The target was an archaeal NUDIX domain-containing protein.

Target sequence: MVYNRAAVIIIDKDKVLLLHRIKKGKDYYVIPGGTIEEDEKPEEAAVREIKEETNFDIELGEVFCRVNDFMHNGIYFLAKKFSGELRLGGPELQRVNDNNQYHLEWVHKKDLQKLLLYPKEVKEKIMDYFSS

Starting minibinder sequence: GEEIIKEIKKLMKEGEKEAKGKDEDEKYDIAEKLYIAVKKIEGKLDEESYKLLFEFMMRLGFSPDEIFIMFMLFMEQ

The predicted pose of the binder on its target:
Amino acid sequence: MVYNRAAVIIIDKDKVLLLHRIKKGKDYYVIPGGTIEEDEKPEEAAVREIKEETNFDIELGEVFCRVNDFMHNGIYFLAKKFSGELRLGGPELQRVNDNNQYHLEWVHKKDLQKLLLYPKEVKEKIMDYFSS
Amino acid sequence: GEEIIKEIKKLMKEGEKEAKGKDEDEKYDIAEKLYIAVKKIEGKLDEESYKLLFEFMMRLGFSPDEIFIMFMLFMEQ
């Protein structure tokens, strides 16, 4: 079974919204998103996951990129609009402790190259977006 | 091949037994140890072995998104 993931690139001027994770001494970033459920369209999953994780209501734009390999089939949307008050949520919040931390963070484009952001292919495409 | 898959399944059974009653951090360490063992057996993680490890980690209580990220972190080493 291949993991099907929907995620959203949310950009405000020169910043992208990322989920900052600190777990077992590892400090890294991921794109907000999650599992596409069995009877769910990718667009529905993207909107649902972003609402759950960030509290934002979003209008999806175009597909920003796709990453497909044996680990996951990922579809990454660009948000056209977003609104609401940013607030961390979702099931991972219940597991936060000294060794497992999650933070929502607006990350400036100048800082992206220095960060561990997964998937790396998506990191590169975000950097390309800011450079065009 | 088929012999490699049988060996991987044995390691998973041992890992599940070891993980019984353990907390999340201990289960993470068990999953990482199993990943390393599988990689040594195959040299390179193939799709079938990844799927088996994925299912194993689901049984330990990790979510699909967690498992996906954990593999990317494991592969960085």

All structures and binding effects described here came from computation, with none measured experimentally.

Following p.Glu32Asp, p.Lys51Ile and p.Asp65Phe, the target was predicted to be bound about as well as by the starting design. Binder Asp65 had made a hydrogen bond to target Tyr3 and a salt bridge to Arg5, whereas the phenylalanine lay against target Arg5, Val30 and His72. Binder positions 32 and 51 lost their marginal contacts, and the pose shifted. New packing may have offset the lost polar bonds. The starting design remained the current lead.

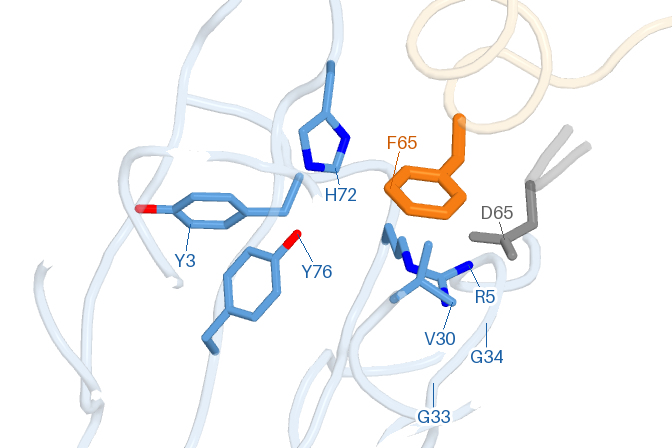
The p.Asp65Phe substitution, with the old side chain in gray, the new one in orange and target residues, including Tyr3, Arg5, Val30 and His72, in blue. Only one of the repeated predictions is pictured each time, with dashes for its possible hydrogen bonds; the text follows the consensus of the predictions, so the two can differ.

After p.Met72Tyr, the binder was predicted to bind more tightly. The methionine, on the fourth helix, had rested against target Tyr118. Tyrosine kept that contact, reached target Met71 and Pro119, and formed a hydrogen bond to target Asp69. A ring tipped with a hydroxyl seemed well suited to this hydrophobic patch with an acidic edge, even though binder Tyr50 lost its hydrogen bond to the target backbone. This variant became the current lead.

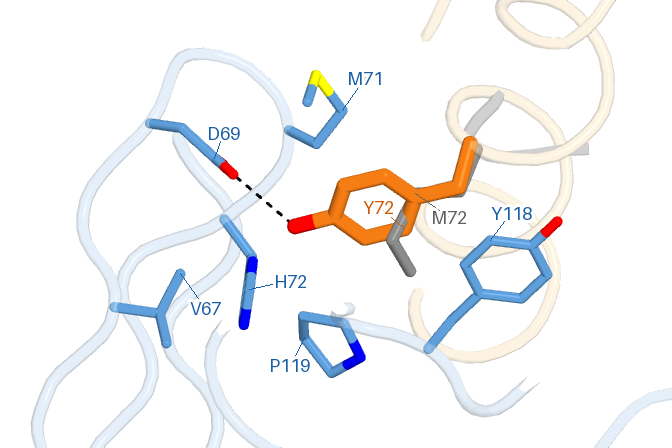
The p.Met72Tyr substitution beside target Asp69, Met71, Tyr118 and Pro119.

Modelled binding after p.Tyr50Leu and p.Glu66Pro deteriorated sharply. Binder Glu66 had formed salt bridges with target Lys23 and Arg95, while proline made no lasting contact. On the third helix, Leu50 still met target Phe70 but no longer Met71. Removing an acid from a basic patch was a plausible cause, although the substitutions were not tested separately. Neither was kept.

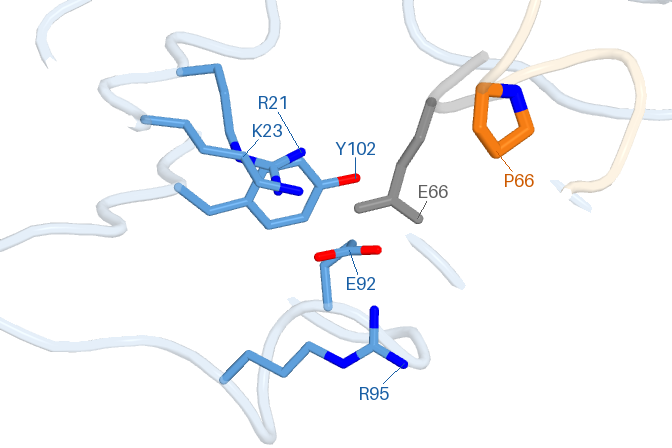
The p.Glu66Pro substitution with target Arg21, Lys23, Glu92 and Arg95.

As a variant of the current lead, p.Glu47Met was computed to be about equally effective. The glutamate, on the third helix, had leaned on target Phe70, and methionine did the same while also reaching target Val2. The extra hydrophobic contact brought no evident benefit, so Glu47 stayed.

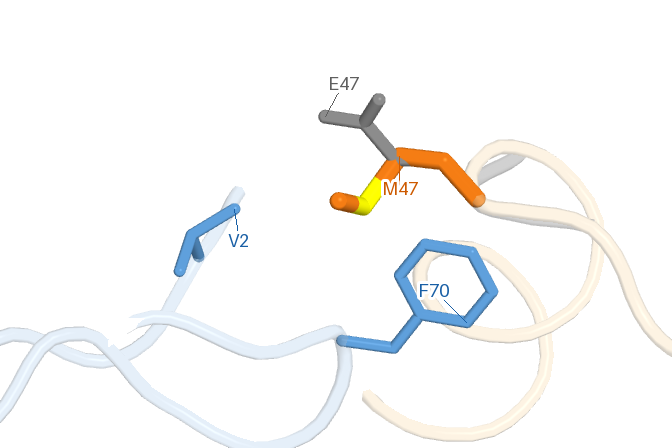
The p.Glu47Met substitution next to target Val2 and Phe70.

Checked in silico, p.Glu66Asp with p.Phe68Met looked like an upgrade. The shorter acid at binder position 66 kept the salt bridge to target Arg95 and exchanged Lys23 for Arg21, though it still sat near the like charge of target Glu92. Binder Met68 touched target Tyr3, Arg5 and His72, just as the phenylalanine had. A better-placed charge or a more adaptable hydrophobic side chain could have been responsible, and both substitutions were carried forward.

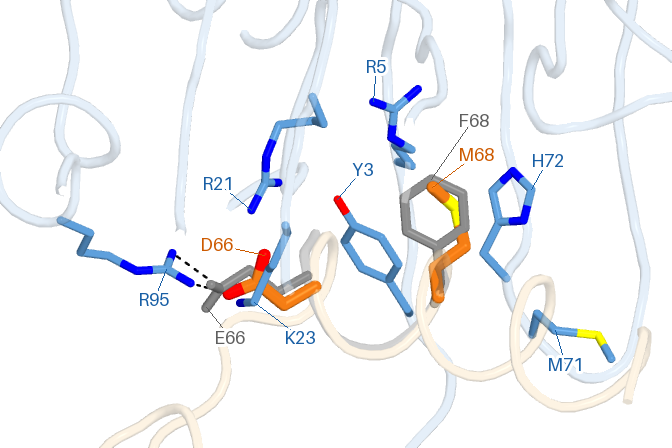
The p.Phe68Met and p.Glu66Asp substitutions among target Tyr3, Arg5, Arg21, His72 and Arg95.

For the binder carrying p.Ile69Glu, predicted association with the target was favored over that of the current lead. The isoleucine, on the fourth helix, had sat against target Tyr28 and Val30. Glutamate preserved that packing and added a salt bridge to target Arg21 and a hydrogen bond to target Tyr28. Its methylene groups apparently stood in for the isoleucine while its carboxylate engaged the polar groups nearby. This variant became the current lead.

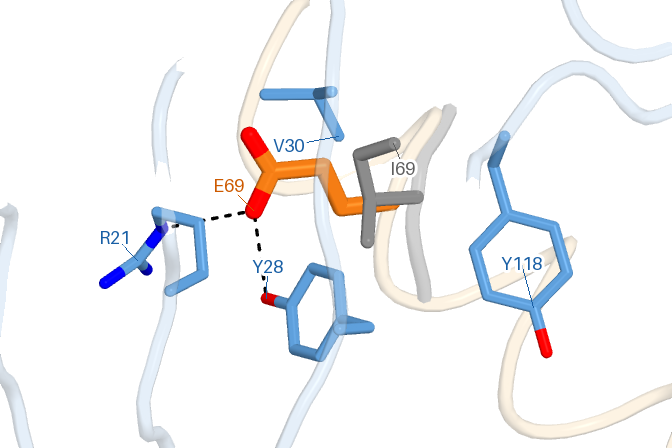
The p.Ile69Glu substitution facing target Arg21, Tyr28 and Val30.

Following p.Glu69Pro, p.Tyr72Leu and p.Leu73Lys, the target was expected to be bound far more weakly than by the current lead. Binder Glu69 and Tyr72 had supplied polar bonds as well as packing, and Leu73 had lain against target Lys26, Tyr28 and Tyr118. The variant could not be placed reliably on the target, so its contacts were unknown. Proline may have disturbed the helix, compounding the removal of those side chains. The variant was dropped.

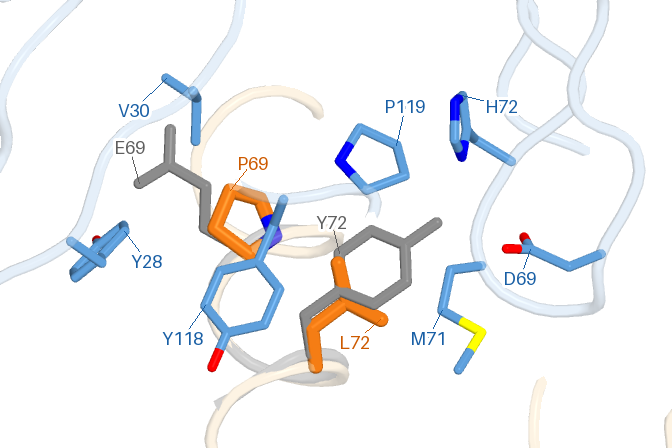
The p.Tyr72Leu and p.Glu69Pro substitutions laid onto the earlier design's pose, with target Tyr28, Val30, Asp69, Met71 and Tyr118.

After p.Leu73Val alone, the binder was predicted to bind much as before. Valine still touched target Lys26 and Tyr28 but fell short of Tyr118, which also lost a hydrogen bond from binder Glu76. Those interactions appeared dispensable, but the current lead was unchanged.

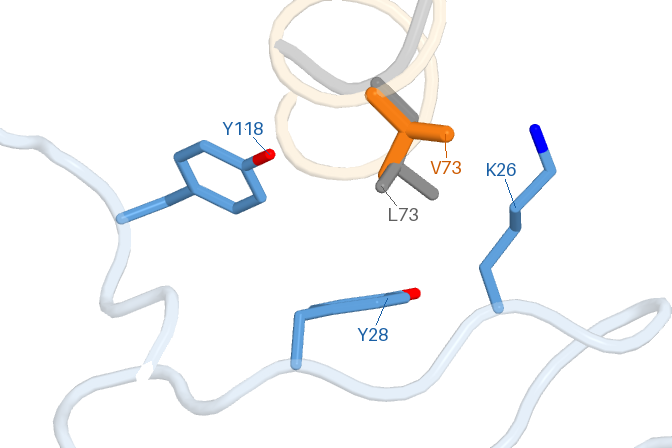
The p.Leu73Val substitution near target Lys26, Tyr28 and Tyr118.

Computed binding after p.Asp65Glu, p.Leu73Val and p.Met75Ala improved. Binder Glu65 kept the aspartate's hydrogen bond to target Tyr3 and salt bridge to Arg5, but was no longer close to the negative charge of target Glu53. Binder Val73 again gave up target Tyr118, and Ala75 only grazed target Met71, where the methionine had packed. Since the valine alone had been neutral, relief of charge repulsion was an attractive explanation, though the alanine or the combination could also have mattered. All three entered the current lead.

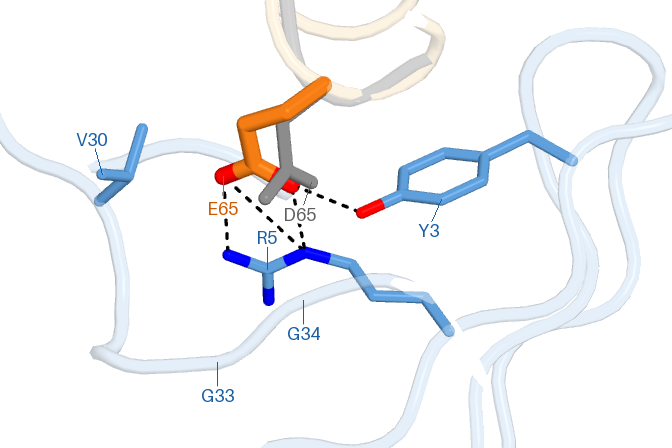
The p.Asp65Glu substitution with target Tyr3, Arg5 and Val30.

As a variant of the current lead, p.Glu7Gln was predicted to be a comparable binder. Neither side chain at this first-helix position made a persistent contact with the target, which probably explained why removing the charge mattered so little. It was not retained.

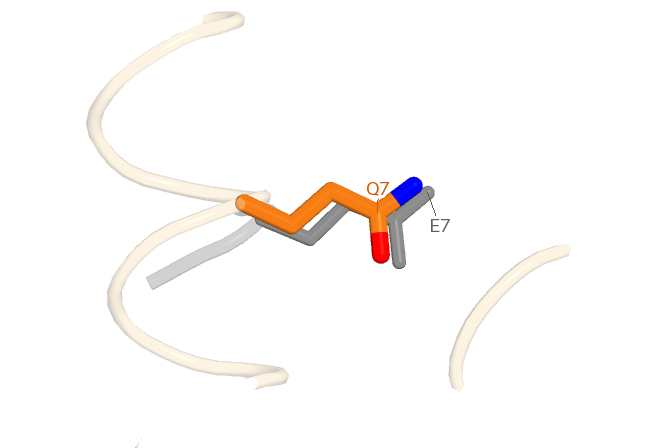
The p.Glu7Gln substitution, with no target residue close enough to be drawn.

Assessed in silico, p.Phe54Trp with p.Phe71Leu looked like a wash. Binder Trp54 stayed against target Tyr3 but lost the phenylalanine's contact with Met1, while binder Leu71 preserved the packing against target Met71. Elsewhere, binder Glu32 gained a salt bridge to target Lys26, and some contacts with the target's N-terminus and Tyr118 disappeared. The gains and losses may have cancelled, and both phenylalanines stayed.

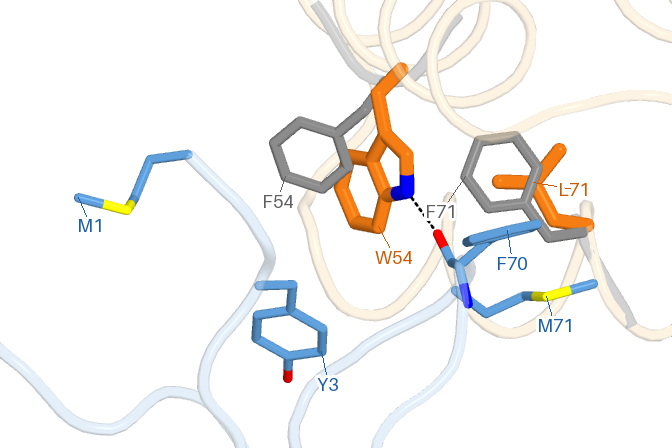
The p.Phe54Trp and p.Phe71Leu substitutions beside target Met1, Tyr3, Phe70 and Met71.

For the binder carrying p.Ala75Tyr, modelled association was on par with the current lead. Tyrosine restored packing against target Met71, which alanine had scarcely reached. Bulk this close to the binder's C-terminus seemed to offer little, so Ala75 remained.

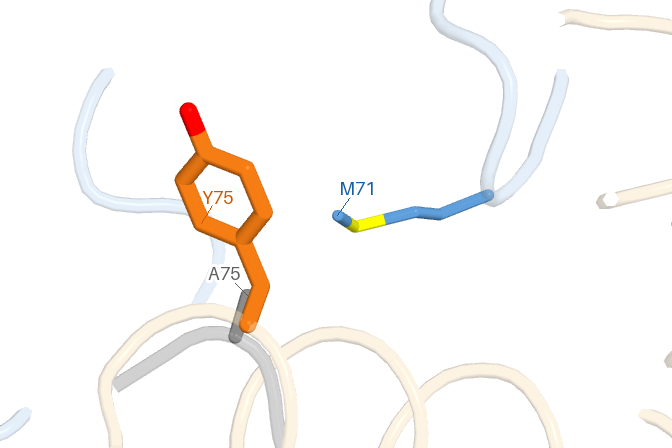
The p.Ala75Tyr substitution next to target Met71.

Following p.Lys44Val, p.Glu47Lys and p.Glu76Asp, the target was predicted to be held about as well as by the current lead. Binder position 44, in a loop, had no stable contact either way, and position 47 lay against target Phe70 whichever charge it carried. Binder Asp76 kept the salt bridge to target Lys120 and the packing against Tyr118, to which it added a hydrogen bond. Some contacts with target Met1 and Val2 were lost, perhaps offsetting that gain. None of these substitutions was adopted.

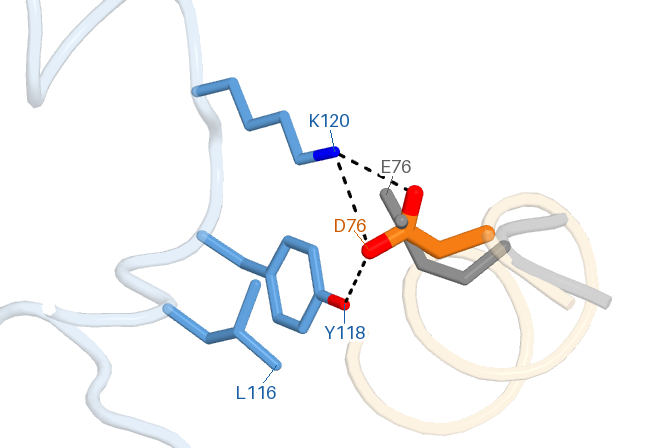
The p.Glu76Asp substitution with target Leu116, Tyr118 and Lys120.

Predicted binding after p.Glu69Leu and p.Tyr72Leu deteriorated greatly. Binder Leu69 touched only target Val30, giving up the salt bridge to Arg21 and the hydrogen bond to Tyr28. Binder Leu72 still met target Met71 and Tyr118, but lost the hydrogen bonds to target Asp69 and His72 and the packing against His72 and Pro119. Hydrophobicity alone was apparently insufficient here, although the cost could not be divided between the two positions. The current lead stood.

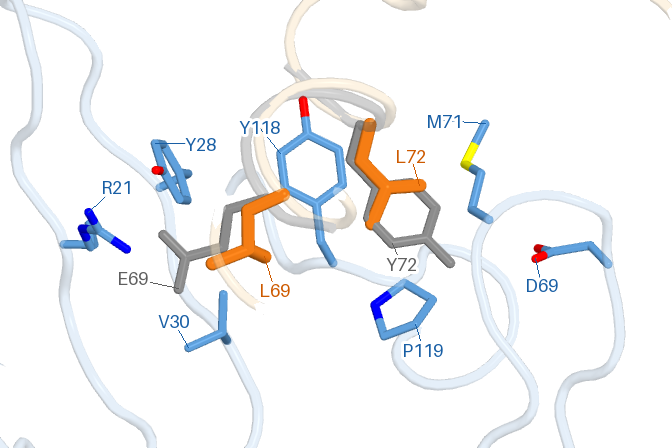
The p.Tyr72Leu and p.Glu69Leu substitutions among target Arg21, Tyr28, Val30, Asp69, Met71 and Tyr118.

As a variant of the current lead, p.Glu69Asp was computed to be a weaker binder. Aspartate retained the salt bridge to target Arg21 and the hydrogen bond and packing with target Tyr28, but no longer packed against Arg21 or Val30. Binder Asp66 gained salt bridges to target Arg21 and Lys23 without making up the difference. With charge conserved, the result suggested that glutamate's extra reach mattered, and Glu69 was kept.

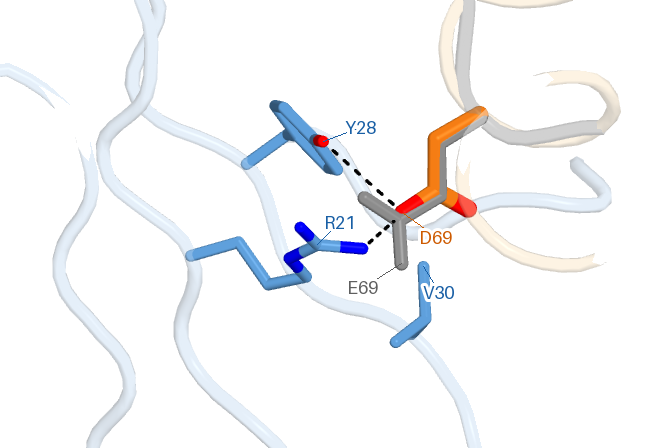
The p.Glu69Asp substitution facing target Arg21, Tyr28 and Val30.

Checked in silico, p.Lys51Asp appeared to make little difference. The lysine, on the third helix, had rested on target Val2, whereas aspartate merely brushed Met1 and Val2. Binder Glu55 also lost its hydrogen bond to the backbone of target Met1. The very start of the target chain seemed to contribute little, and the substitution was set aside.

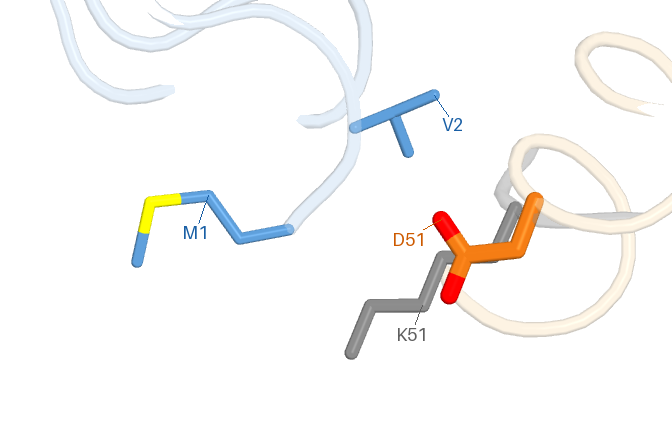
The p.Lys51Asp substitution near target Met1 and Val2.

For the binder carrying p.Glu69Ser, predicted association was disfavored relative to the current lead. Serine still touched and hydrogen-bonded to target Tyr28, but lost Arg21 and Val30 altogether. Binder Asp66 again picked up salt bridges to target Arg21 and Lys23. As with aspartate, a short side chain seemed unable to span the site, so Glu69 stayed.

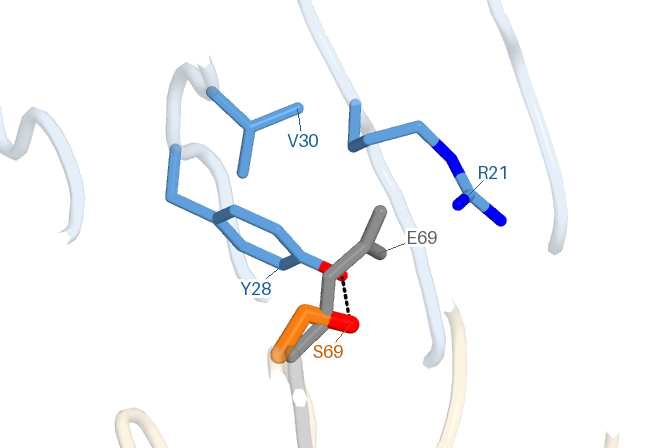
The p.Glu69Ser substitution with target Arg21, Tyr28 and Val30.

After p.Asp25Asn, the binder was expected to bind about as before. On the second helix, asparagine kept the aspartate's packing and backbone hydrogen bond with target Lys24 but lost the hydrogen bond to target Asn99. Neither that bond nor the charge appeared essential, and the current lead was retained.

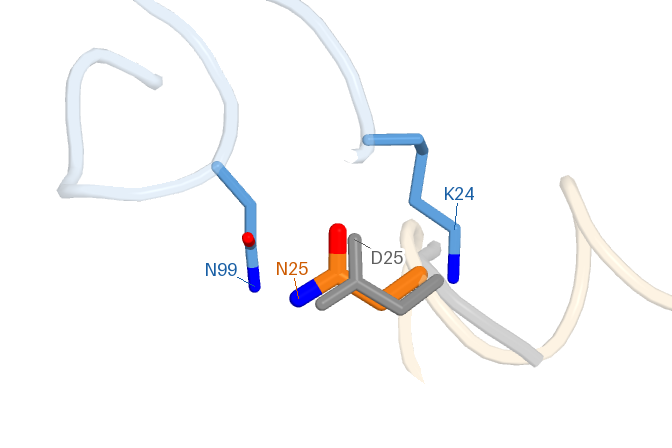
The p.Asp25Asn substitution beside target Lys24 and Asn99.

The best design overall carried p.Asp65Glu, p.Glu66Asp, p.Phe68Met, p.Ile69Glu, p.Met72Tyr, p.Leu73Val and p.Met75Ala, all on the fourth helix. It was predicted to bind far better than the starting design, with a confidently modelled interface.

Final sequence: GEEIIKEIKKLMKEGEKEAKGKDEDEKYDIAEKLYIAVKKIEGKLDEESYKLLFEFMMRLGFSPEDIMEMFYVFAEQ

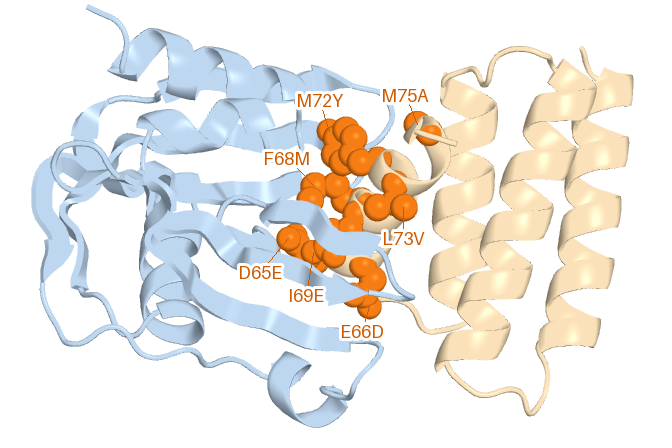
The whole final complex, with the target in pale blue, the binder in pale orange and side chains that differ from the start as orange spheres.

The predictions favored an interface carried by the binder's fourth helix, with side chains that combined packing and polar bonding. The clearest cases, each supported by a single substitution, were glutamate at position 69, long enough to span target Arg21, Tyr28 and Val30, and tyrosine at position 72, lying against target Met71, Tyr118 and Pro119 while hydrogen-bonding to Asp69 and His72. Less direct evidence, from combined substitutions, supported binder Glu65 facing target Tyr3 and Arg5, an acid at binder position 66 near target Arg95, and a hydrophobic residue such as methionine at 68. The acid at binder position 76 reached target Lys120 at either length.

Binder positions 25, 47, 51, 54, 71, 73 and 75 tolerated the changes tried in otherwise comparable variants, and extra hydrophobic contact at 47 or 75 earned no predicted gain. The predictions disfavored shortening Glu69, and most strongly disfavored the combinations that put leucine at both 69 and 72 or introduced proline at 66 or 69.